# Reading the interface of a minibinder against a Tobe domain protein

The target is a Tobe domain protein from Bacteroidota, and the sequence used here may be a single domain of it.

Target sequence: MNILTGKITAIEVSGSLSLVTAVAEDVVLKSIVIETPETASYLQEGRPVKLLFKETEVIIGVGNLSNISLQNRIAGTVSSIEKGSLISRLVINTRLGEIVSVITTRAVEQLNIDINAEVKAMIKTNEMMLSE

Starting binder, an 84-residue minibinder: DKAEELKMAFRLFLNQAATPFETPEQVRALGRAYKRLVRIYKKLKKERGGKLEPEVVRLFNEATESFYKNAAGHPGEARRVLAQ

The predicted pose of the binder on its target:
């Protein structure tokens, strides 16, 4: 589990769902939660929040990424690669700390990802969870 | 429509809760979401005279099963978040 710390800057409510915007070290992050400011007191602008996402849900992007729906994009550099036969574990150094991504070894090879590769760690808004 | 919104919220929850929970933070996040879904489900059921479409009932049962199964490694944290 990856865990980041940010500060809530905006909340857009629709029914039982909220689209929460948080900022961590100048990086804008978005999460959809099944809570509202009326049901969860921590959902207020200016409040610190933890942002949680699975290592298996981190998509690695290289190059031009302008025409995809992913809203959470964190620039970083690959610091380690644990290559298995089918599955690889990457550690990405970012200004938000270390982020772990688990992707197929074939994807690592097809993208030519090596140590020190400049990448974006990307997470769907639906895969981002919040906690106090 | 409230029923369609509830089904979408259940699908989001089920995607996030599909595997055993790894951390207390995850248990809290998903426990709060589960409690909220249960409250919405019960309210809608009451408003509709005790009758909900089969897909809504199925999603509720799946969400309940998934939460308790996958929170099982953190029983103390699961109990605390549900008690709030």
């Amino acid at each position: 589990m990856n865990i980041l710390t940010g500060k809530i800057t905006a909340i857009e409510v629709s029914g039982s769902l909220s689209l929460v915007t948080a900022v961590a070290e100048d990086v804008v992050l978005k999460s959809i939660v099944i809570e509202t400011p009326e049901t969860a007191s921590y959902l207020q602008e200016g409040r610190p929040v933890k942002l949680l996402f699975k290592e298996t849900e981190v998509i690695i992007g290289v190059g031009n990424l302008s025409n995809i729906s992913l809203q959470n994009r964190i620039a970083g550099t690959v610091s380690s690669i644990e290559k298995g036969s089918l599955i690889s574990r990457l550690v990405i150094n970012t200004r938000l700390g270390e982020i772990v991504s688990v992707i197929t070894t074939r994807a690592v090879e097809q993208l030519n990802i090596d140590i020190n590769a400049e990448v974006k760690a990307m997470i769907k808004t639906n895969e981002m969870m919040l906690s106090e | 429509d409230k029923a369609e919104e509830l089904k979408m919220a259940f699908r989001l929850f089920l995607n996030q809760a599909a595997t055993p929970f790894e951390t207390p933070e995850q248990v809290r996040a998903l426990g709060r979401a589960y409690k909220r879904l249960v409250r919405i489900y019960k309210k809608l059921k009451k408003e509709r005279g005790g009758k909900l479409e089969p897909e809504v009932v199925r999603l509720f049962n799946e969400a309940t099963e998934s939460f308790y199964k996958n929170a099982a490694g953190h029983p103390g944290e699961a109990r605390r978040v549900l008690a709030q």

The site includes both ends of the target chain. It takes in strand residues such as L17, K50, L52 and M129, loop residues such as M1, I34, E35 and K54, and the helical pair N126 and E127. The binder faces it with helix 1, helix 2 and the loop between them. Each variant is made from the best design so far and compared with it. All structures and binding effects here are computed, and would need experiments to confirm them.

1. If E5Q is applied to the binder, predicted binding stays about flat. E5, on helix 1, only grazes the target's S14, G15 and S16, and the glutamine grazes just G15. The charge seems to matter little this far out on the rim. The mutation is not kept.

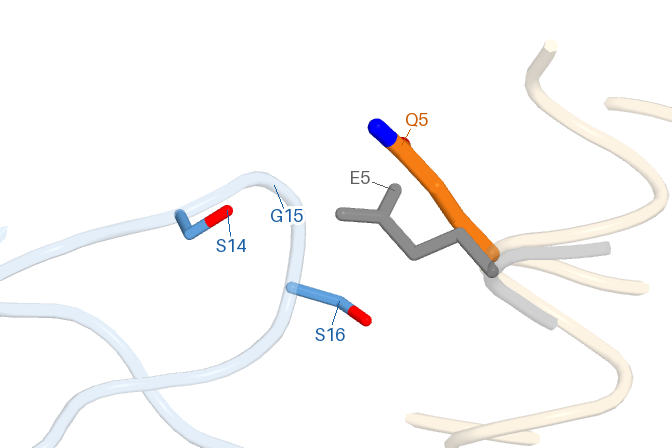
E5Q beside target S14, G15 and S16, with the old side chain in gray, the new one in orange and the target's residues in blue. These views use one predicted model apiece and draw its polar contacts as dashes; the description keeps to bonds found in a majority of the models.

2. L37F is expected to weaken binding. Both leucine and phenylalanine at this helix 2 position pack against the target's I34, so the contacts alone do not explain the drop. A rigid ring may fit the space less well than a branched aliphatic chain. L37 stays.

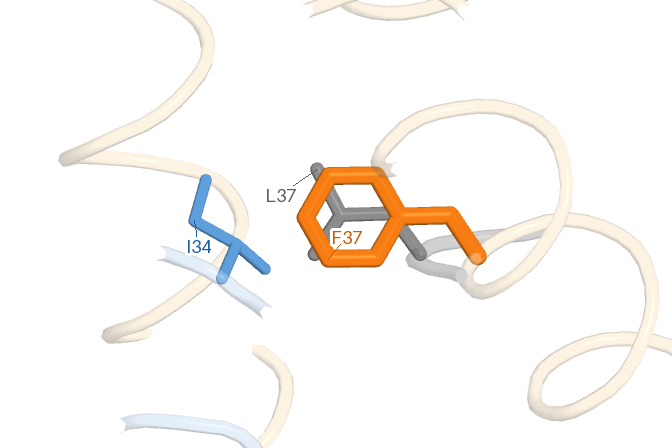
L37F with target I34.

3. With E22Q in place, the binder is predicted to underperform the best design so far. E22, in the loop, hydrogen bonds to the backbone of target M1, and glutamine keeps that bond. What goes is the negative charge, which may matter because M1 begins the chain, where a free amino group can be positive. E22 is retained.

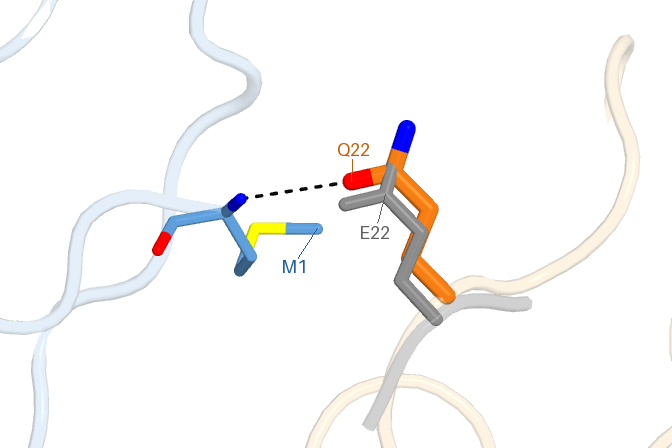
E22Q with target M1.

4. The short version for E22I/A33E: much worse predicted binding. No reliable pose emerges, so there are no new contacts to read. Isoleucine cannot make E22's hydrogen bond to target M1, and on helix 2 a charged glutamate replaces the small alanine that lay against the target's hydrophobic I34. Either could be harmful, and both are dropped.

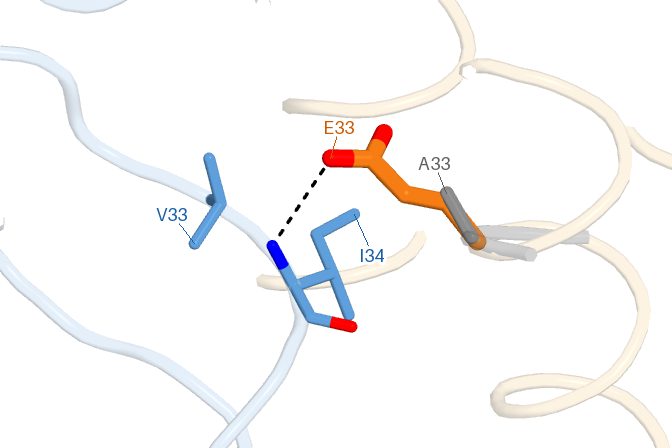
A33E with target V33 and I34.

5. If A9I/E25G is applied, computed binding stays about level. On helix 1, isoleucine packs against target L17 and I34, which alanine hardly reached, and binder F13 also settles onto I34. On helix 2, glycine gives up E25's salt bridge with target K50 and its packing on L52. Binder T23 and Q26 lose their packing on M1, while R28 no longer sits near the like charge of K50. Gains and losses may be cancelling, and neither mutation is kept.

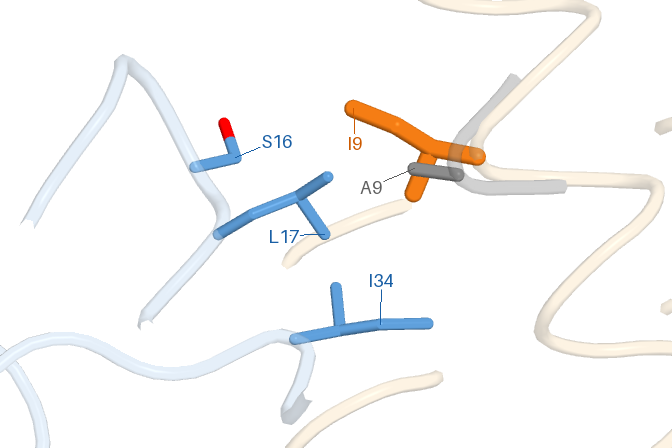
A9I with target S16, L17 and I34.

6. The prediction is that R36V/I40L strengthens binding. Both positions lie on helix 2. R36 packed against target I34 and T39, whereas valine here packs against I34 alone, and residue 40 only brushes target S16 before and after. A compact nonpolar side chain may suit I34 better than a long charged one, but the contacts show no clear gain and neither mutation is tested alone. The pair is carried forward as the best design so far.

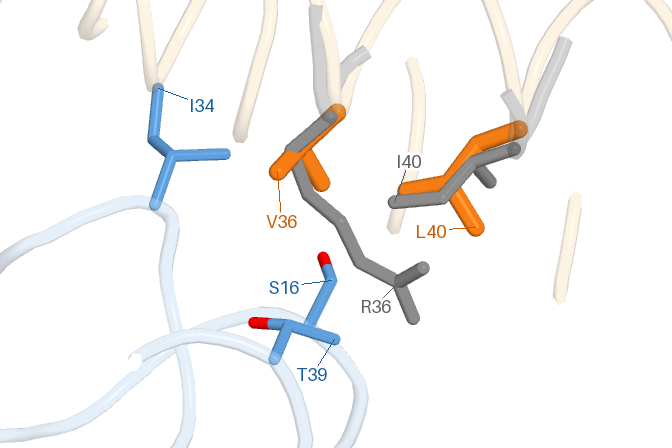
R36V/I40L with target S16, I34 and T39.

7. With A3K/Q26E in place, the binder is expected to roughly match the best design so far. Position 3, on helix 1, has no lasting contact with the target as either residue. On helix 2, E26 keeps the glutamine's packing against target M1 and M129 and adds a salt bridge with K54, yet the pair brings no clear benefit. Neither is adopted.

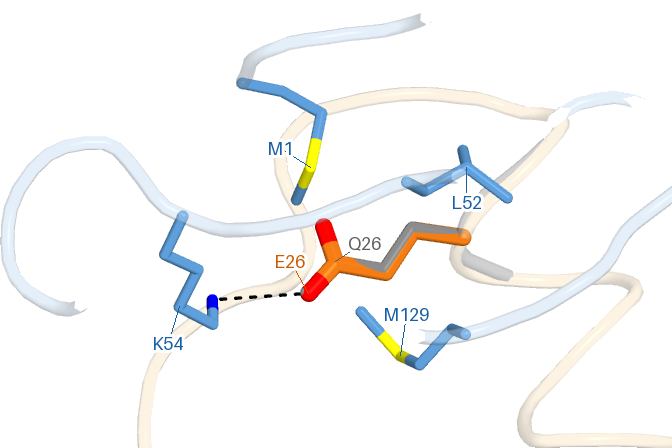
Q26E with target M1, L52, K54 and M129.

8. In short, for N15I/E22I: binding is predicted to be much weaker. N15, on helix 1, hydrogen bonds to target E127, while E22 bonds to the backbone of M1 and packs against that residue. Isoleucine side chains can make neither bond, and the binder has no dependable pose. The cost of N15I cannot be separated from that of E22I, and both are discarded.

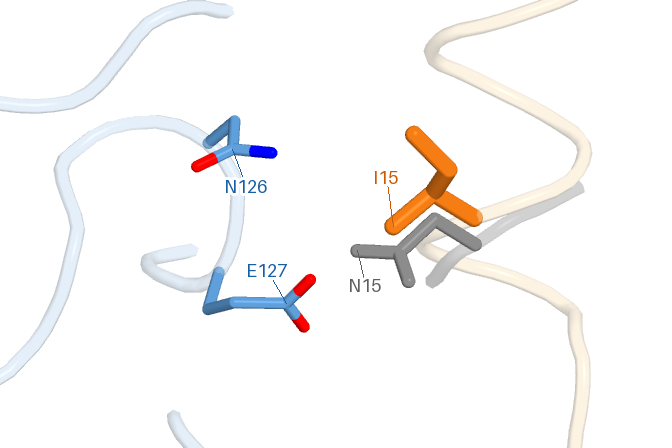
N15I with target N126 and E127.

9. If E22M is applied, predicted binding falls sharply. Methionine is long and flexible like glutamate, but it holds no steady contact with the target. Binder T23 also comes off target M1, and E25 loses its salt bridge with K50, with new packing of binder T19 on K54 the only gain. This single mutation suggests that E22 helps position the loop and the start of helix 2, so the glutamate stays.

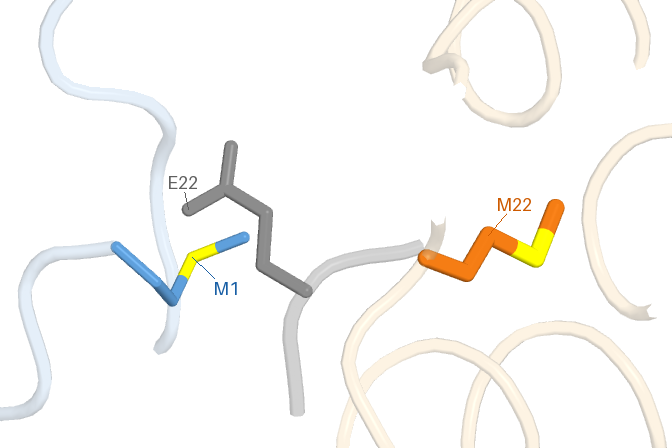
E22M with target M1.

10. Q26E alone is expected to leave binding about unchanged. As in variant 7, the packing on target M1 and M129 survives and a salt bridge forms with K54. A charged group must shed water to pair up, and that cost may cancel the attraction. Q26 is retained.

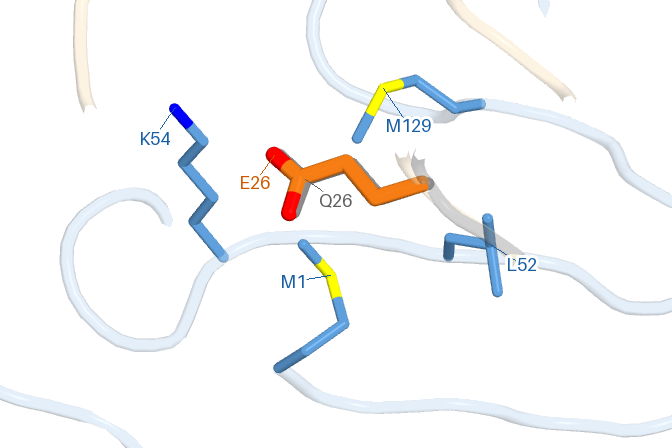
Q26E with target M1, L52, K54 and M129.

11. With Q26A in place, the binder is predicted to fall behind the best design so far. Alanine no longer packs against target M1 and M129, and only skims M1 and L52. Read alongside Q26E, this suggests that position 26 needs enough length to reach the methionines, with charge secondary. The mutation is not kept.

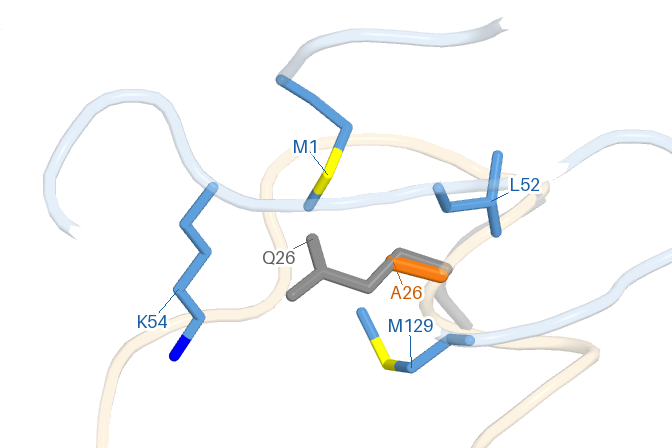
Q26A with target M1, L52, K54 and M129.

12. The short version for E25A: worse predicted binding. The salt bridge with target K50 and the packing on L52 both go, leaving faint contact with L52 and S131. Glutamate appears to serve twice, through its charged tip and its carbon stem. This fits the idea that A9I offset a loss from E25G in variant 5. E25 stays.

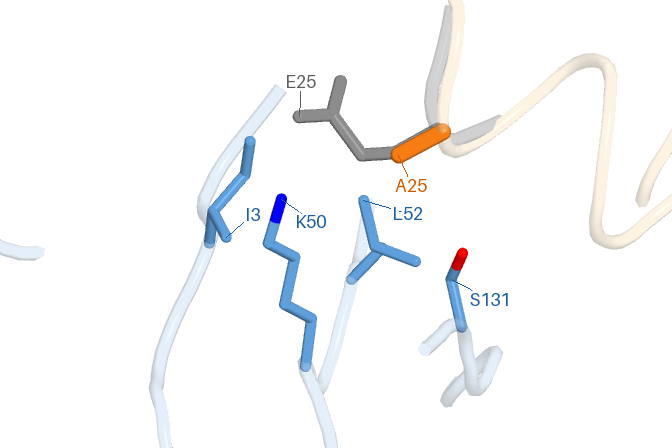
E25A with target I3, K50, L52 and S131.

13. If A9M is applied, predicted binding goes up. Alanine barely reaches target S16, L17 and I34, whereas methionine packs against L17 and I34, and binder E25 gains packing on S131. The longer nonpolar chain probably covers hydrophobic surface that alanine left open. Isoleucine reached the same residues in variant 5, but this time E25 is intact. A9M joins the best design so far.

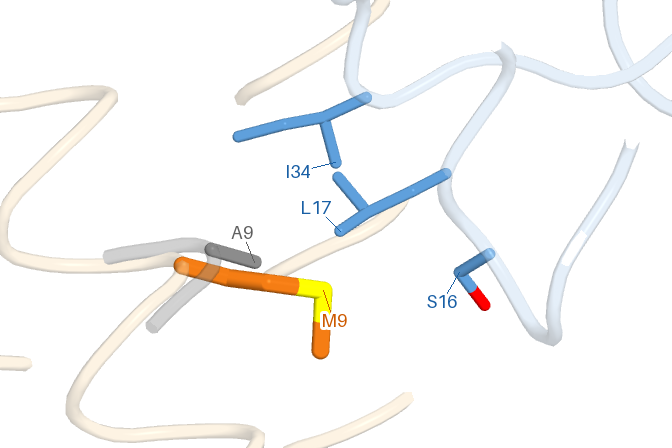
A9M with target S16, L17 and I34.

14. The prediction is that F13E/R28L weakens binding. On helix 2, leucine removes the like-charge pairing of R28 with target K50, but makes only glancing contact with S131. On helix 1, residue 13 grazes target I34 either way, and neighbouring binder L12 loses its packing on I34. A charge beside that nonpolar patch may outweigh any relief near K50, or R28 may be useful in itself. Neither mutation is isolated, and neither is kept.

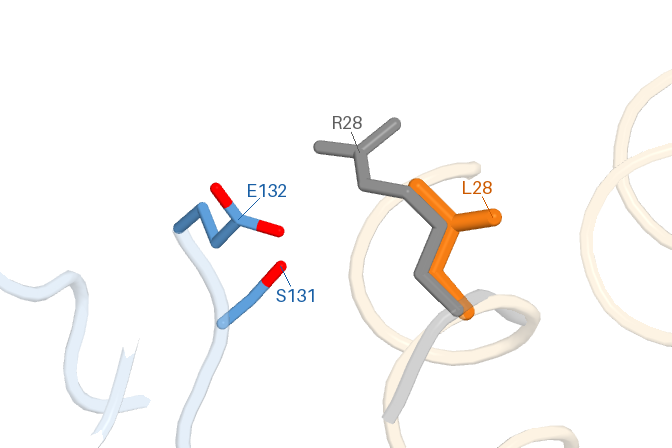
R28L with target S131 and E132.

15. With R32V in place, the binder is expected to underperform the best design so far. R32, on helix 2, packs against target E35 and Y42, forms a salt bridge with E35 and hydrogen bonds to the backbone of L130. Valine keeps only the packing on E35, and binder E25 loses its packing on S131. This polar part of the site seems to need arginine's reach and charged tip, so R32 stays.

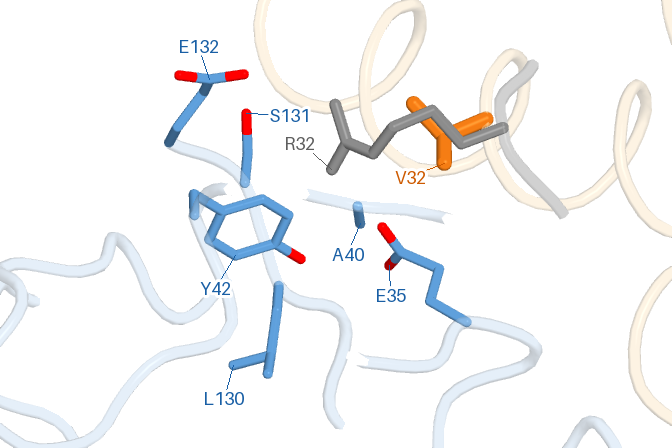
R32V with target E35, A40, Y42, L130, S131 and E132.

16. In brief, for E22F: far worse computed binding. The ring finds no lasting contact where glutamate both bonded to and packed against target M1. Binder Q16 also loses its backbone hydrogen bond to K54, T23 its packing on M1, and E25 its packing on S131. As with methionine, hydrophobic bulk appears to be no substitute for the polar anchor, and E22 is retained.

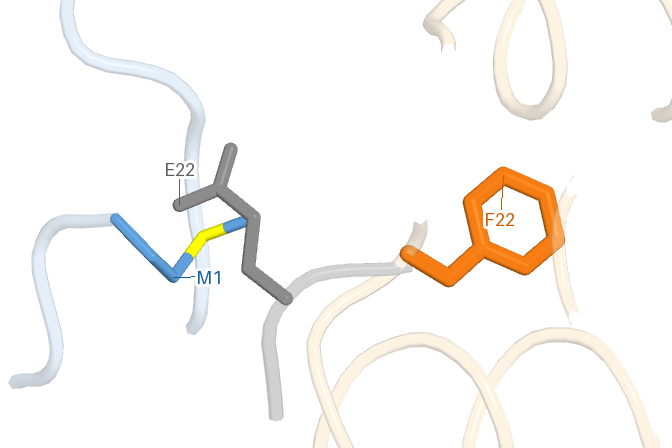
E22F with target M1.

17. If T23V is applied, computed binding improves. This loop residue packs against target M1 before and after. Valine has nearly the shape of threonine, with a methyl in place of the hydroxyl, which plausibly suits the nonpolar methionine. Binder L12 and A33 lose their packing on target I34, so the contacts alone do not account for the gain. T23V is carried forward.

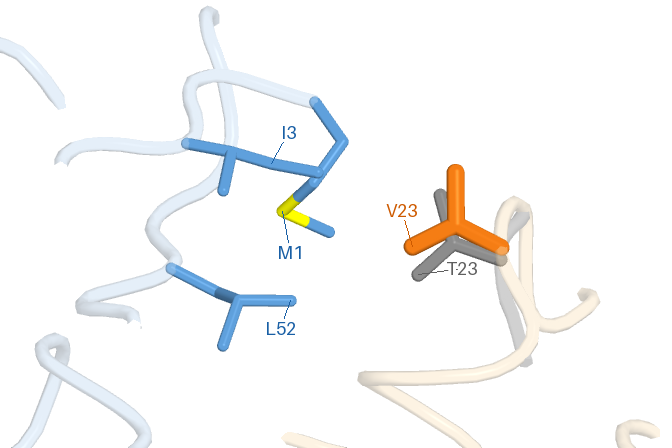
T23V with target M1, I3 and L52.

18. E22F, now alongside V23, is expected to weaken binding greatly. The hydrogen bond and packing with target M1 disappear again, and phenylalanine makes no steady contact in their place. A more hydrophobic neighbour does not seem to relieve the need for glutamate, and the mutation is dropped.

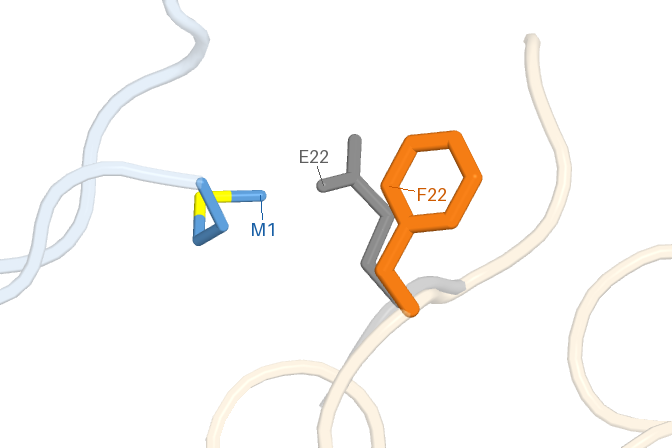
E22F with target M1.

The best design overall carries A9M/T23V/R36V/I40L. It is predicted to bind far better than the starting binder, and its interface is modelled with confidence.

Final sequence: DKAEELKMMFRLFLNQAATPFEVPEQVRALGRAYKVLVRLYKKLKKERGGKLEPEVVRLFNEATESFYKNAAGHPGEARRVLAQ

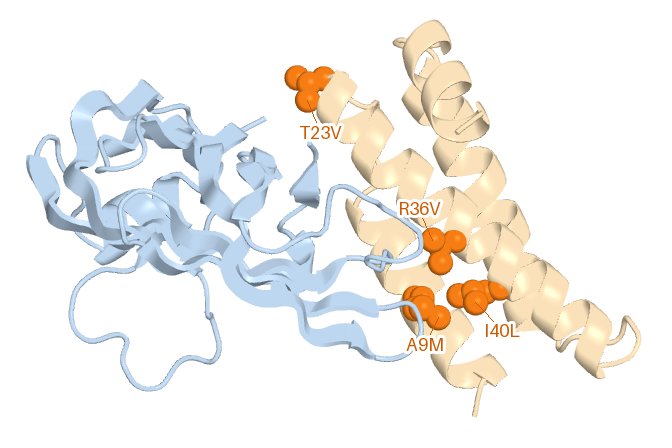
The whole final complex, with the target in pale blue, the binder in pale orange and the side chains that differ from the start as orange spheres.

Against this target, the predictions favor nonpolar packing held in place by a few polar anchors. Binder position 22 is the most sensitive of those tested and wants glutamate at the backbone of target M1. Glutamine is predicted to be worse there, and methionine and phenylalanine much worse. The predictions also favor E25 against target K50 and L52, R32 reaching target E35, Y42 and the L130 backbone, and a side chain as long as glutamine or glutamate at 26 to cover target M1 and M129. Binder N15 and Q16 hydrogen bond to target E127, N126 and K54, though their individual worth is untested.

For packing, the predictions favor methionine at binder position 9 against target L17 and I34, valine at 23 against M1, and leucine over phenylalanine at 37 against I34. Binder V36 and L40 are supported only as a pair. The changes to avoid are replacing E22, shortening residues 25, 26 or 32 and, less certainly, putting glutamate beside target I34 at binder positions 13 or 33. Removing the rim charge at binder position 5 or adding a salt bridge to target K54 from position 26 brings no clear predicted gain.